A binder at this site has to cover a largely helical surface where leucine, valine, isoleucine and alanine lie among small polar groups and charged side chains, so it must bury carbon without stranding a charge. The target is a DUF3572 family protein from Rhodospirillales, possibly a single domain of it.

Target sequence: MPPKIPKLGREGAETLALHAVSVIVADDELLTQFMSFTGSGADELRTRITDPDFLGAVLDFVLESDITVEKVAQAAGVALETILIARSQLPGMQVDWTP

Starting minibinder, 90 residues: MSEARREAYLLVKILGQYALEKGSREAKEALKAAVEAFIEARDTEEFLGEIRKLSEELKEQIREGIRFGERIYPGSPEFRRLKERVRRVV

The two are predicted to dock like this:
Amino acid sequence: MPPKIPKLGREGAETLALHAVSVIVADDELLTQFMSFTGSGADELRTRITDPDFLGAVLDFVLESDITVEKVAQAAGVALETILIARSQLPGMQVDWTP
Amino acid sequence: MSEARREAYLLVKILGQYALEKGSREAKEALKAAVEAFIEARDTEEFLGEIRKLSEELKEQIREGIRFGERIYPGSPEFRRLKERVRRVV
């Protein structure tokens, strides 16, 4: 299986973030942590995944933990650095998400 | 991961890998629809019920994703079972 470093643009970054949502939702512990991180409820997930700003926040959450980064990279079949690249392609500046 | 949604998750994973490989808006939209269904569903049967409701355009992308999955999961019994179930709704 070849390494998956796709030519990311906005579409590829959104695709990776959508994939990350599925990884989070499939893991009860991650889902709980994510909802605390974003202040979001489960109902908001299905409406917010159309919003590129929210998808950026998904990747911000993923990037908070090496374990979560590894889970997402493994599920998507991409290199770990691809997640950092994807974050950079999505709106919602990372500075705004840092406390 | 919930056993009740295991096959649903496998489809979403395949569609995500497919959409990343293809890089098209259509493939991304199919992934988005599958993720929405996955969030709502409590088991694979409910998930497939939502997939059944999708437009023909999105179903075509899901069929393309299944063909892609044949190359990633050759000989997988879980994938073979998934294919059979998805074919009934797309």
């Amino acid at each position: 299986m070849p390494p998956k470093i796709p030519k990311l643009g906005r579409e590829g970054a959104e695709t990776l973030a959508l994939h990350a949502v599925s990884v989070i939702v499939a893991d009860d512990e991650l889902l709980t942590q994510f909802m605390s991180f974003t202040g979001s409820g489960a109902d908001e997930l299905r409406t917010r995944i159309t919003d590129p700003d929210f998808l950026g926040a998904v990747l911000d959450f993923v990037l908070e933990s090496d374990i979560t980064v590894e889970k997402v990279a493994q599920a998507a079949g991409v290199a770990l650095e691809t997640i950092l690249i994807a974050r950079s392609q999505l709106p919602g500046m990372q500075v705004d998400w840092t406390p | 991961m919930s056993e009740a949604r295991r096959e649903a998750y496998l489809l979403v994973k395949i569609l995500g890998q497919y959409a990343l490989e293809k890089g098209s808006r259509e493939a991304k939209e199919a992934l988005k629809a599958a993720v929405e269904a996955f969030i709502e569903a409590r088991d694979t049967e409910e998930f497939l019920g939502e997939i059944r409701k999708l437009s023909e355009e999105l179903k075509e992308q899901i069929r393309e994703g299944i063909r892609f999955g044949e190359r990633i999961y050759p000989g997988s019994p879980e994938f073979r079972r998934l294919k059979e179930r998805v074919r009934r709704v797309v």

All structures here are predicted, and the binding outcomes are computed from them, not measured.

The binder mainly uses two helices. In the first, Tyr9 lies against target Ser22 and Ala26, Gln17 hydrogen-bonds to the backbone of target Ala75, and Leu20 meets target Thr15 and Leu16. The second runs from Lys28, paired with target Glu11 and Glu14, through Leu31, Val35, Phe38 and Ile39 to Glu40, paired with target Arg46. Each step alters the baseline, meaning the best design so far. Residues belong to the binder unless marked as the target's.

Step 1 makes p.Leu31Phe in the second helix, and predicted affinity falls sharply. Leu31 rests against target Thr15 and Leu18. The phenylalanine variant cannot be placed reliably on the target, so there are no new contacts to explain the loss.

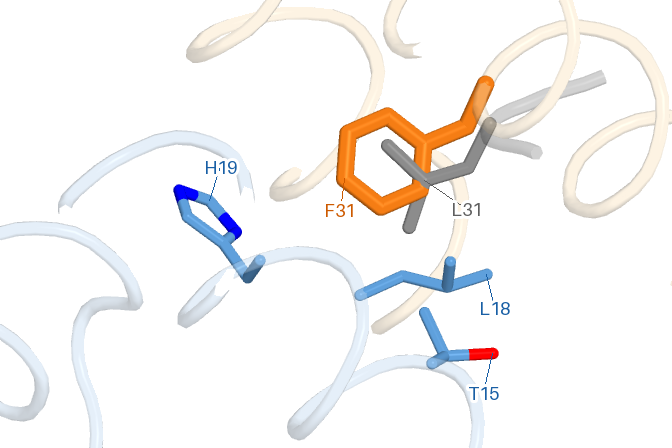
Binder p.Leu31Phe, with the old side chain gray, the new one orange, and target Thr15, Leu18 and His19 blue. Only one of the repeated predictions is pictured each time, with dashes for its possible hydrogen bonds; a bond that most other predictions lack is treated as absent in the text.

Step 2, p.Val35Phe, is predicted to diminish binding greatly. Valine, midway along the second helix, fits against target Val21 and Ile49. The ring also reaches target Leu18, Ser22 and Val25, but Arg5 loses its hydrogen bond to the target Val25 backbone, and Lys28 its packing against target Glu11 and Thr15. The extra bulk probably shifts the binder out of place.

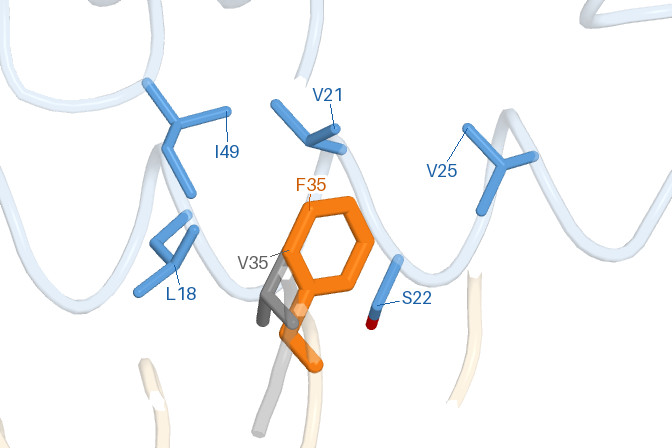
Binder p.Val35Phe among target Leu18, Val21, Ser22, Val25 and Ile49.

With p.Glu40Pro in step 3, predicted binding is essentially unchanged. Proline, late in the second helix, still touches target Arg46 but cannot form glutamate's salt bridge, which appears dispensable in this setting. The starting design remains the baseline.

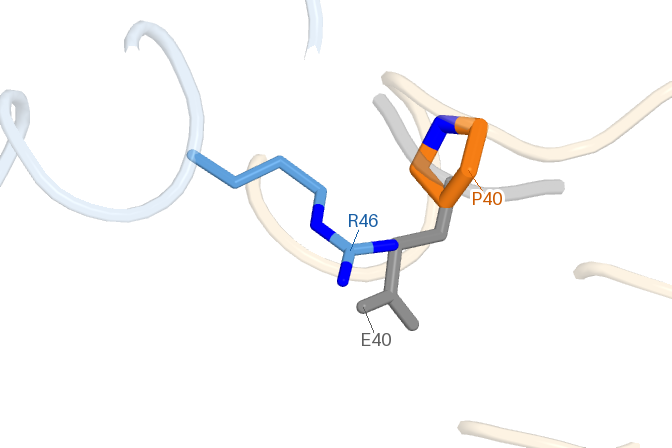
Binder p.Glu40Pro beside target Arg46.

Step 4 introduces p.Glu36Leu, and computed binding goes up markedly. Glutamate at this second-helix position lies against target Ile49, a poor partner for a carboxylate. Leucine keeps that contact and adds target Arg46, whose long side chain offers carbon as well as charge. Better nonpolar burial is the likely reason, and Leu36 enters the baseline.

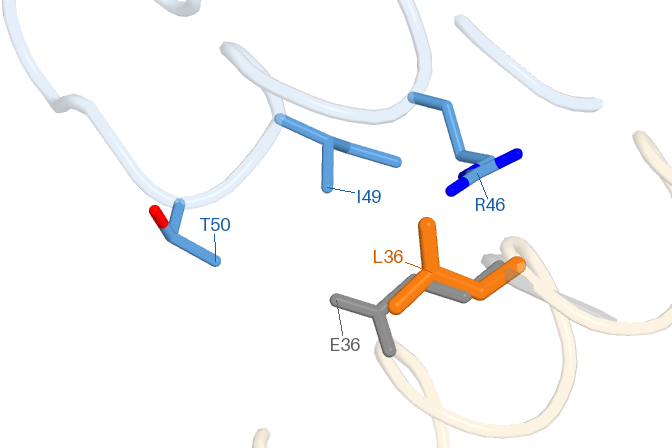
Binder p.Glu36Leu with target Arg46, Ile49 and Thr50.

In step 5, p.Gln17Ile alters the first helix, and the modelled interface deteriorates. Isoleucine touches target Ala76 but has no amide to replace glutamine's hydrogen bond to the target Ala75 backbone. That polar link seems worth more here than added hydrophobicity, and Gln17 stays.

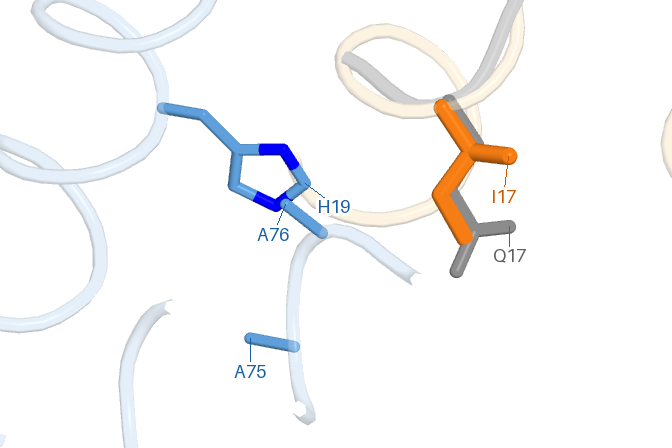
Binder p.Gln17Ile near target His19, Ala75 and Ala76.

Step 6 combines p.Lys28Phe + p.Glu40Lys, and predicted binding is greatly reduced. Phe28 lies against target Glu14, Thr15 and Leu18 but forfeits lysine's salt bridges to target Glu11 and Glu14. Lys40 only grazes target Arg46, putting a like charge where a salt bridge was. Val35 and Ile39 gain some contact, while Leu31 leaves target Thr15. Lost charge pairing is a plausible cause, though the blame cannot be divided between the changes.

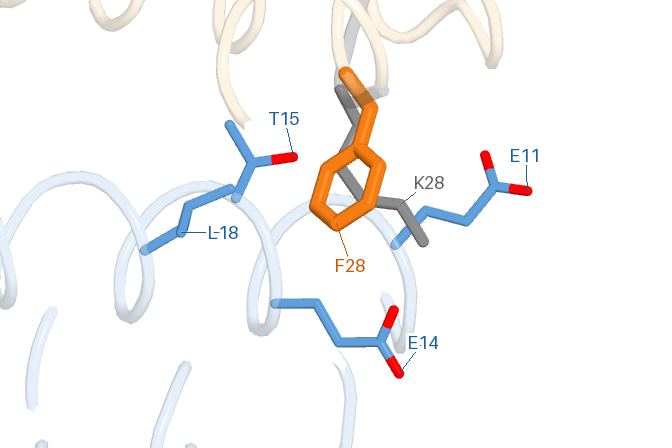
Binder p.Lys28Phe with target Glu11, Glu14, Thr15 and Leu18.

Step 7 brings p.Phe38Glu, and computed binding goes down. The ring on the second helix covers target Val25 and Ala26. Glutamate keeps target Val25 and hydrogen-bonds to target Ser22, but gives up the alanine, while Arg5 and Ile39 lose their links to target Val25. The new hydrogen bond apparently does not make up for the lost nonpolar cover.

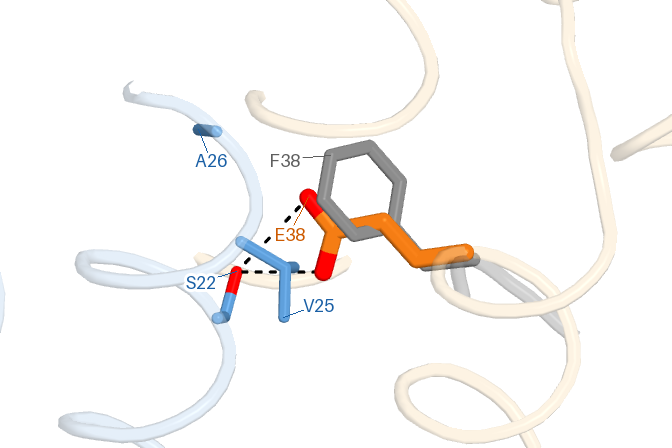
Binder p.Phe38Glu beside target Ser22, Val25 and Ala26.

Step 8, p.Lys32Met, is predicted to boost binding. Lysine reaches from the second helix to target Leu18 and Thr50 without forming a salt bridge. Methionine keeps both neighbours and adds target Ile49, suggesting that an uncharged chain suits this patch better. Met32 joins Leu36 in the baseline.

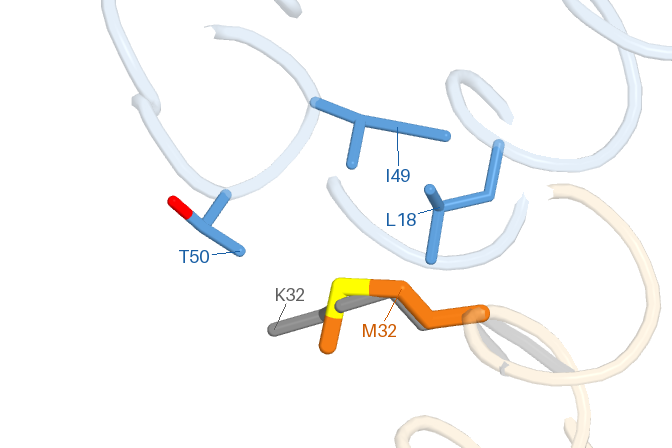
Binder p.Lys32Met with target Leu18, Ile49 and Thr50.

Step 9 repeats p.Glu40Pro on this newer baseline, and predicted affinity falls. The salt bridge to target Arg46 disappears as before, but now proline scarcely reaches the arginine, although Leu20 gains target Ala76. The thinner contact may explain the difference from step 3, which the missing salt bridge alone cannot.

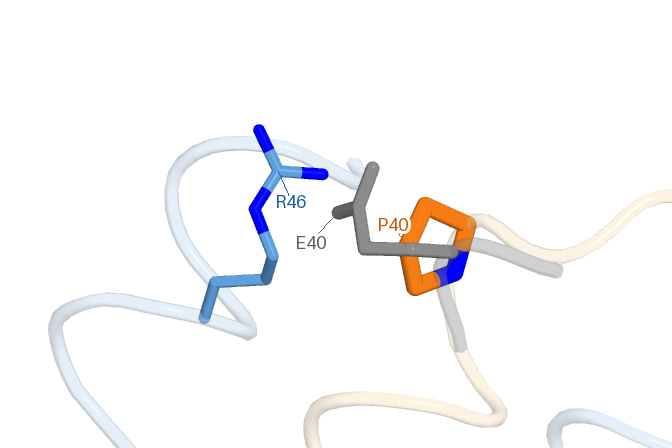
Binder p.Glu40Pro next to target Arg46.

After p.Met32Leu in step 10, computed binding holds about level. Leucine meets the same target residues, Leu18, Ile49 and Thr50, so either nonpolar shape seems to serve. The baseline keeps methionine.

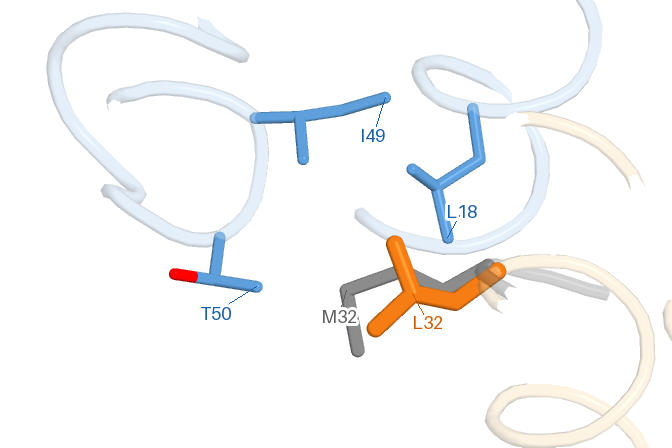
Binder p.Met32Leu against target Leu18, Ile49 and Thr50.

Step 11 pairs p.Arg5Glu + p.Leu20Met, and predicted binding is reduced. In the opening loop, Glu5 loses arginine's hydrogen bond to the target Val25 backbone and finds no lasting partner. Met20 preserves leucine's contacts with target Thr15 and Leu16, while Lys13 parts from target Ala75. The contacts change more at position 5, but neither change is tested alone.

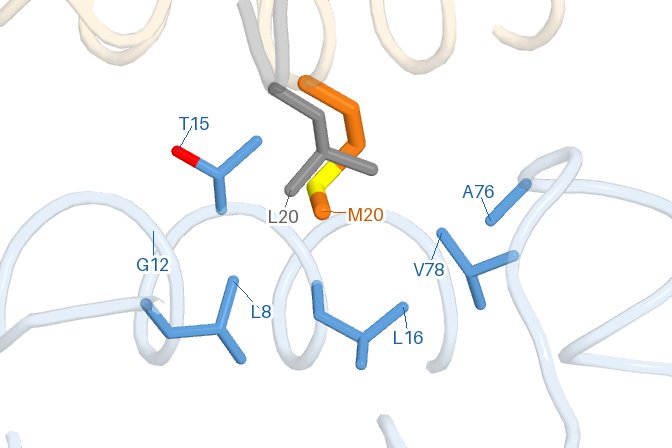
Binder p.Leu20Met among target Leu8, Gly12, Thr15, Leu16, Ala76 and Val78.

Step 12 returns to p.Leu31Phe, and predicted binding is about unchanged. The ring keeps leucine's contacts with target Thr15 and Leu18 and adds target His19, to no evident benefit, so Leu31 stays. The contrast with step 1 suggests that Leu36 and Met32 make the interface more tolerant of bulk here.

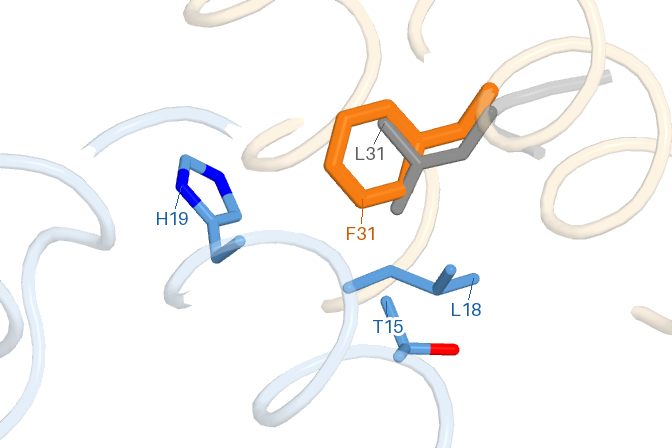
Binder p.Leu31Phe near target Thr15, Leu18 and His19.

With p.Lys13Gln + p.Met32Leu in step 13, the modelled interface improves. Lys13 in the first helix rests against target Ala75, whereas glutamine only brushes that residue and target His19. Leu32 retains methionine's partners. Since leucine alone is neutral in step 10, the gain probably comes from Gln13 or from the combination, though the contacts do not show why. Both changes are carried forward.

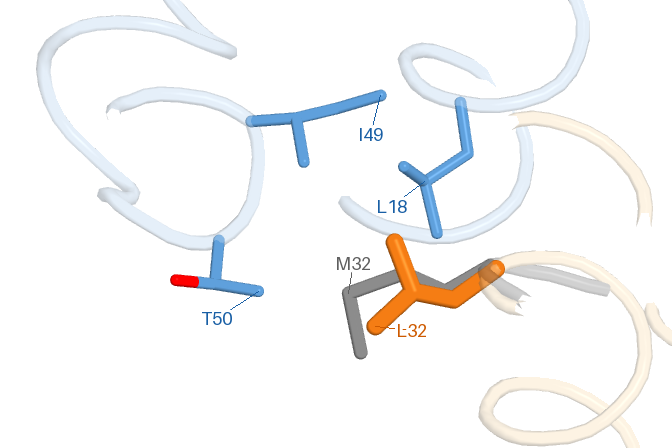
Binder p.Met32Leu beside target Leu18, Ile49 and Thr50.

Step 14 applies p.Glu21Ile + p.Phe38Val, and computed binding goes down. In the baseline, Glu21 of the first helix forms a salt bridge with Lys4 in a target loop, whereas isoleucine makes no stable contact. Val38 hardly reaches target Val25 and misses target Ala26, and Tyr9 replaces Arg5 in bonding to the target Val25 backbone. Either change could account for the decline.

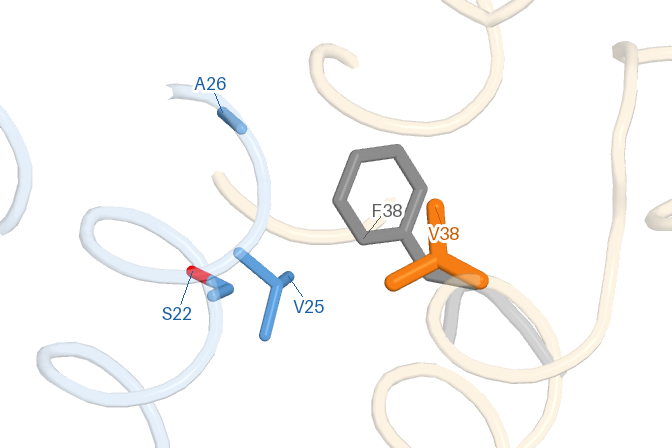
Binder p.Phe38Val with target Ser22, Val25 and Ala26.

Step 15 places p.Val12His in the first helix, and the modelled interface deteriorates severely. Valine only skims target His19 and Ser22. Histidine sits more fully against that serine, but Met1, Val35 and Glu40 lose their packing against target Ala26, Val21 and Arg46, respectively. Such scattered losses suggest that the larger, more polar ring wedges the partners apart.

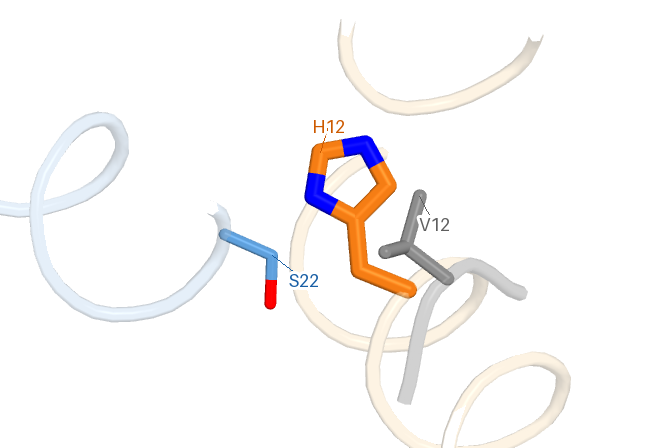
Binder p.Val12His next to target Ser22.

Step 16, p.Phe38Tyr + p.Glu40Ala, leaves predicted affinity much the same. Tyrosine covers target Val25 and Ala26 as phenylalanine does, while alanine loses target Arg46 and the salt bridge. The Arg5 hydrogen bond and the contact of Val35 with target Val21 also go. These losses appear tolerable together, although one change could be offsetting the other. The baseline stands.

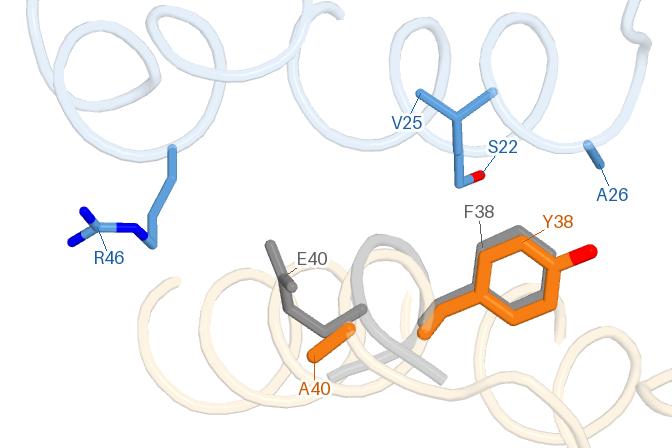
Binder p.Phe38Tyr + p.Glu40Ala with target Ser22, Val25, Ala26 and Arg46.

Step 17 makes p.Phe38Val alone, and predicted binding is reduced. Valine keeps no steady hold on target Val25 or Ala26. Arg5 and Val35 lose the same contacts as in the neutral step 16, which points to the missing ring as the likelier cause. This change could also suffice to explain step 14, leaving the value of Glu21 unsettled.

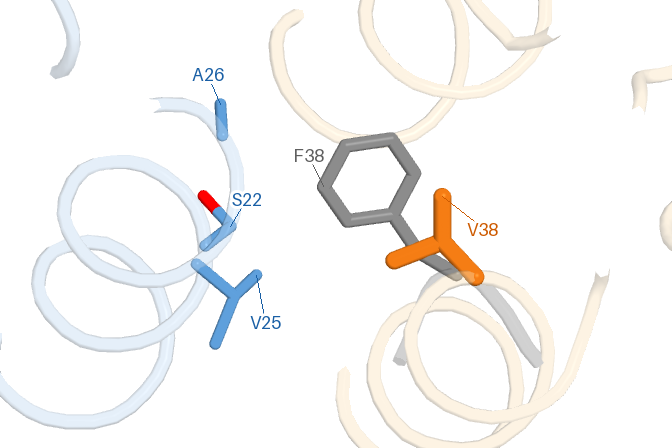
Binder p.Phe38Val near target Ser22, Val25 and Ala26.

The best design overall is the baseline from step 13. It carries p.Lys13Gln + p.Lys32Leu + p.Glu36Leu, its interface is modelled with confidence, and its predicted binding is greatly improved over the start.

Final sequence: MSEARREAYLLVQILGQYALEKGSREAKEALLAAVLAFIEARDTEEFLGEIRKLSEELKEQIREGIRFGERIYPGSPEFRRLKERVRRVV

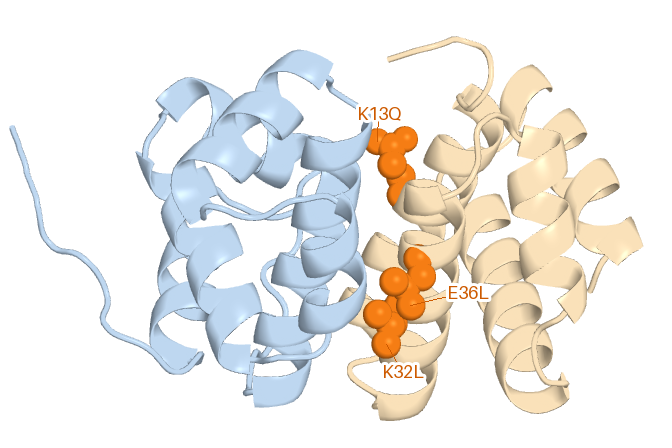
The whole final complex, with the target pale blue, the binder pale orange, and the side chains that differ from the start as orange spheres.

The predictions favor a second helix that lays a nonpolar face over target Leu18, Val21, Val25 and Ile49. Leucine at binder position 36 brings the largest computed gain, and methionine or leucine suits position 32. Leu31, Val35 and Ile39 complete that face, with an aromatic ring at 38 over target Val25 and Ala26.

Around this core, the favored design keeps Gln17 bonded to the target Ala75 backbone and has glutamine at 13. It also retains Arg5, Glu21 and Lys28 with their polar partners, though these are only ever changed alongside another residue. Glu40 is a reasonable partner for target Arg46, but its salt bridge is not always needed.

The predictions disfavor rings in place of the compact valines at 12 and 35, valine or glutamate at 38, and isoleucine at 17. Phenylalanine at 31 and proline at 40 are neutral at best, depending on the rest of the binder. A side chain that gains contacts locally can still lower predicted affinity when the rest of the interface loses them.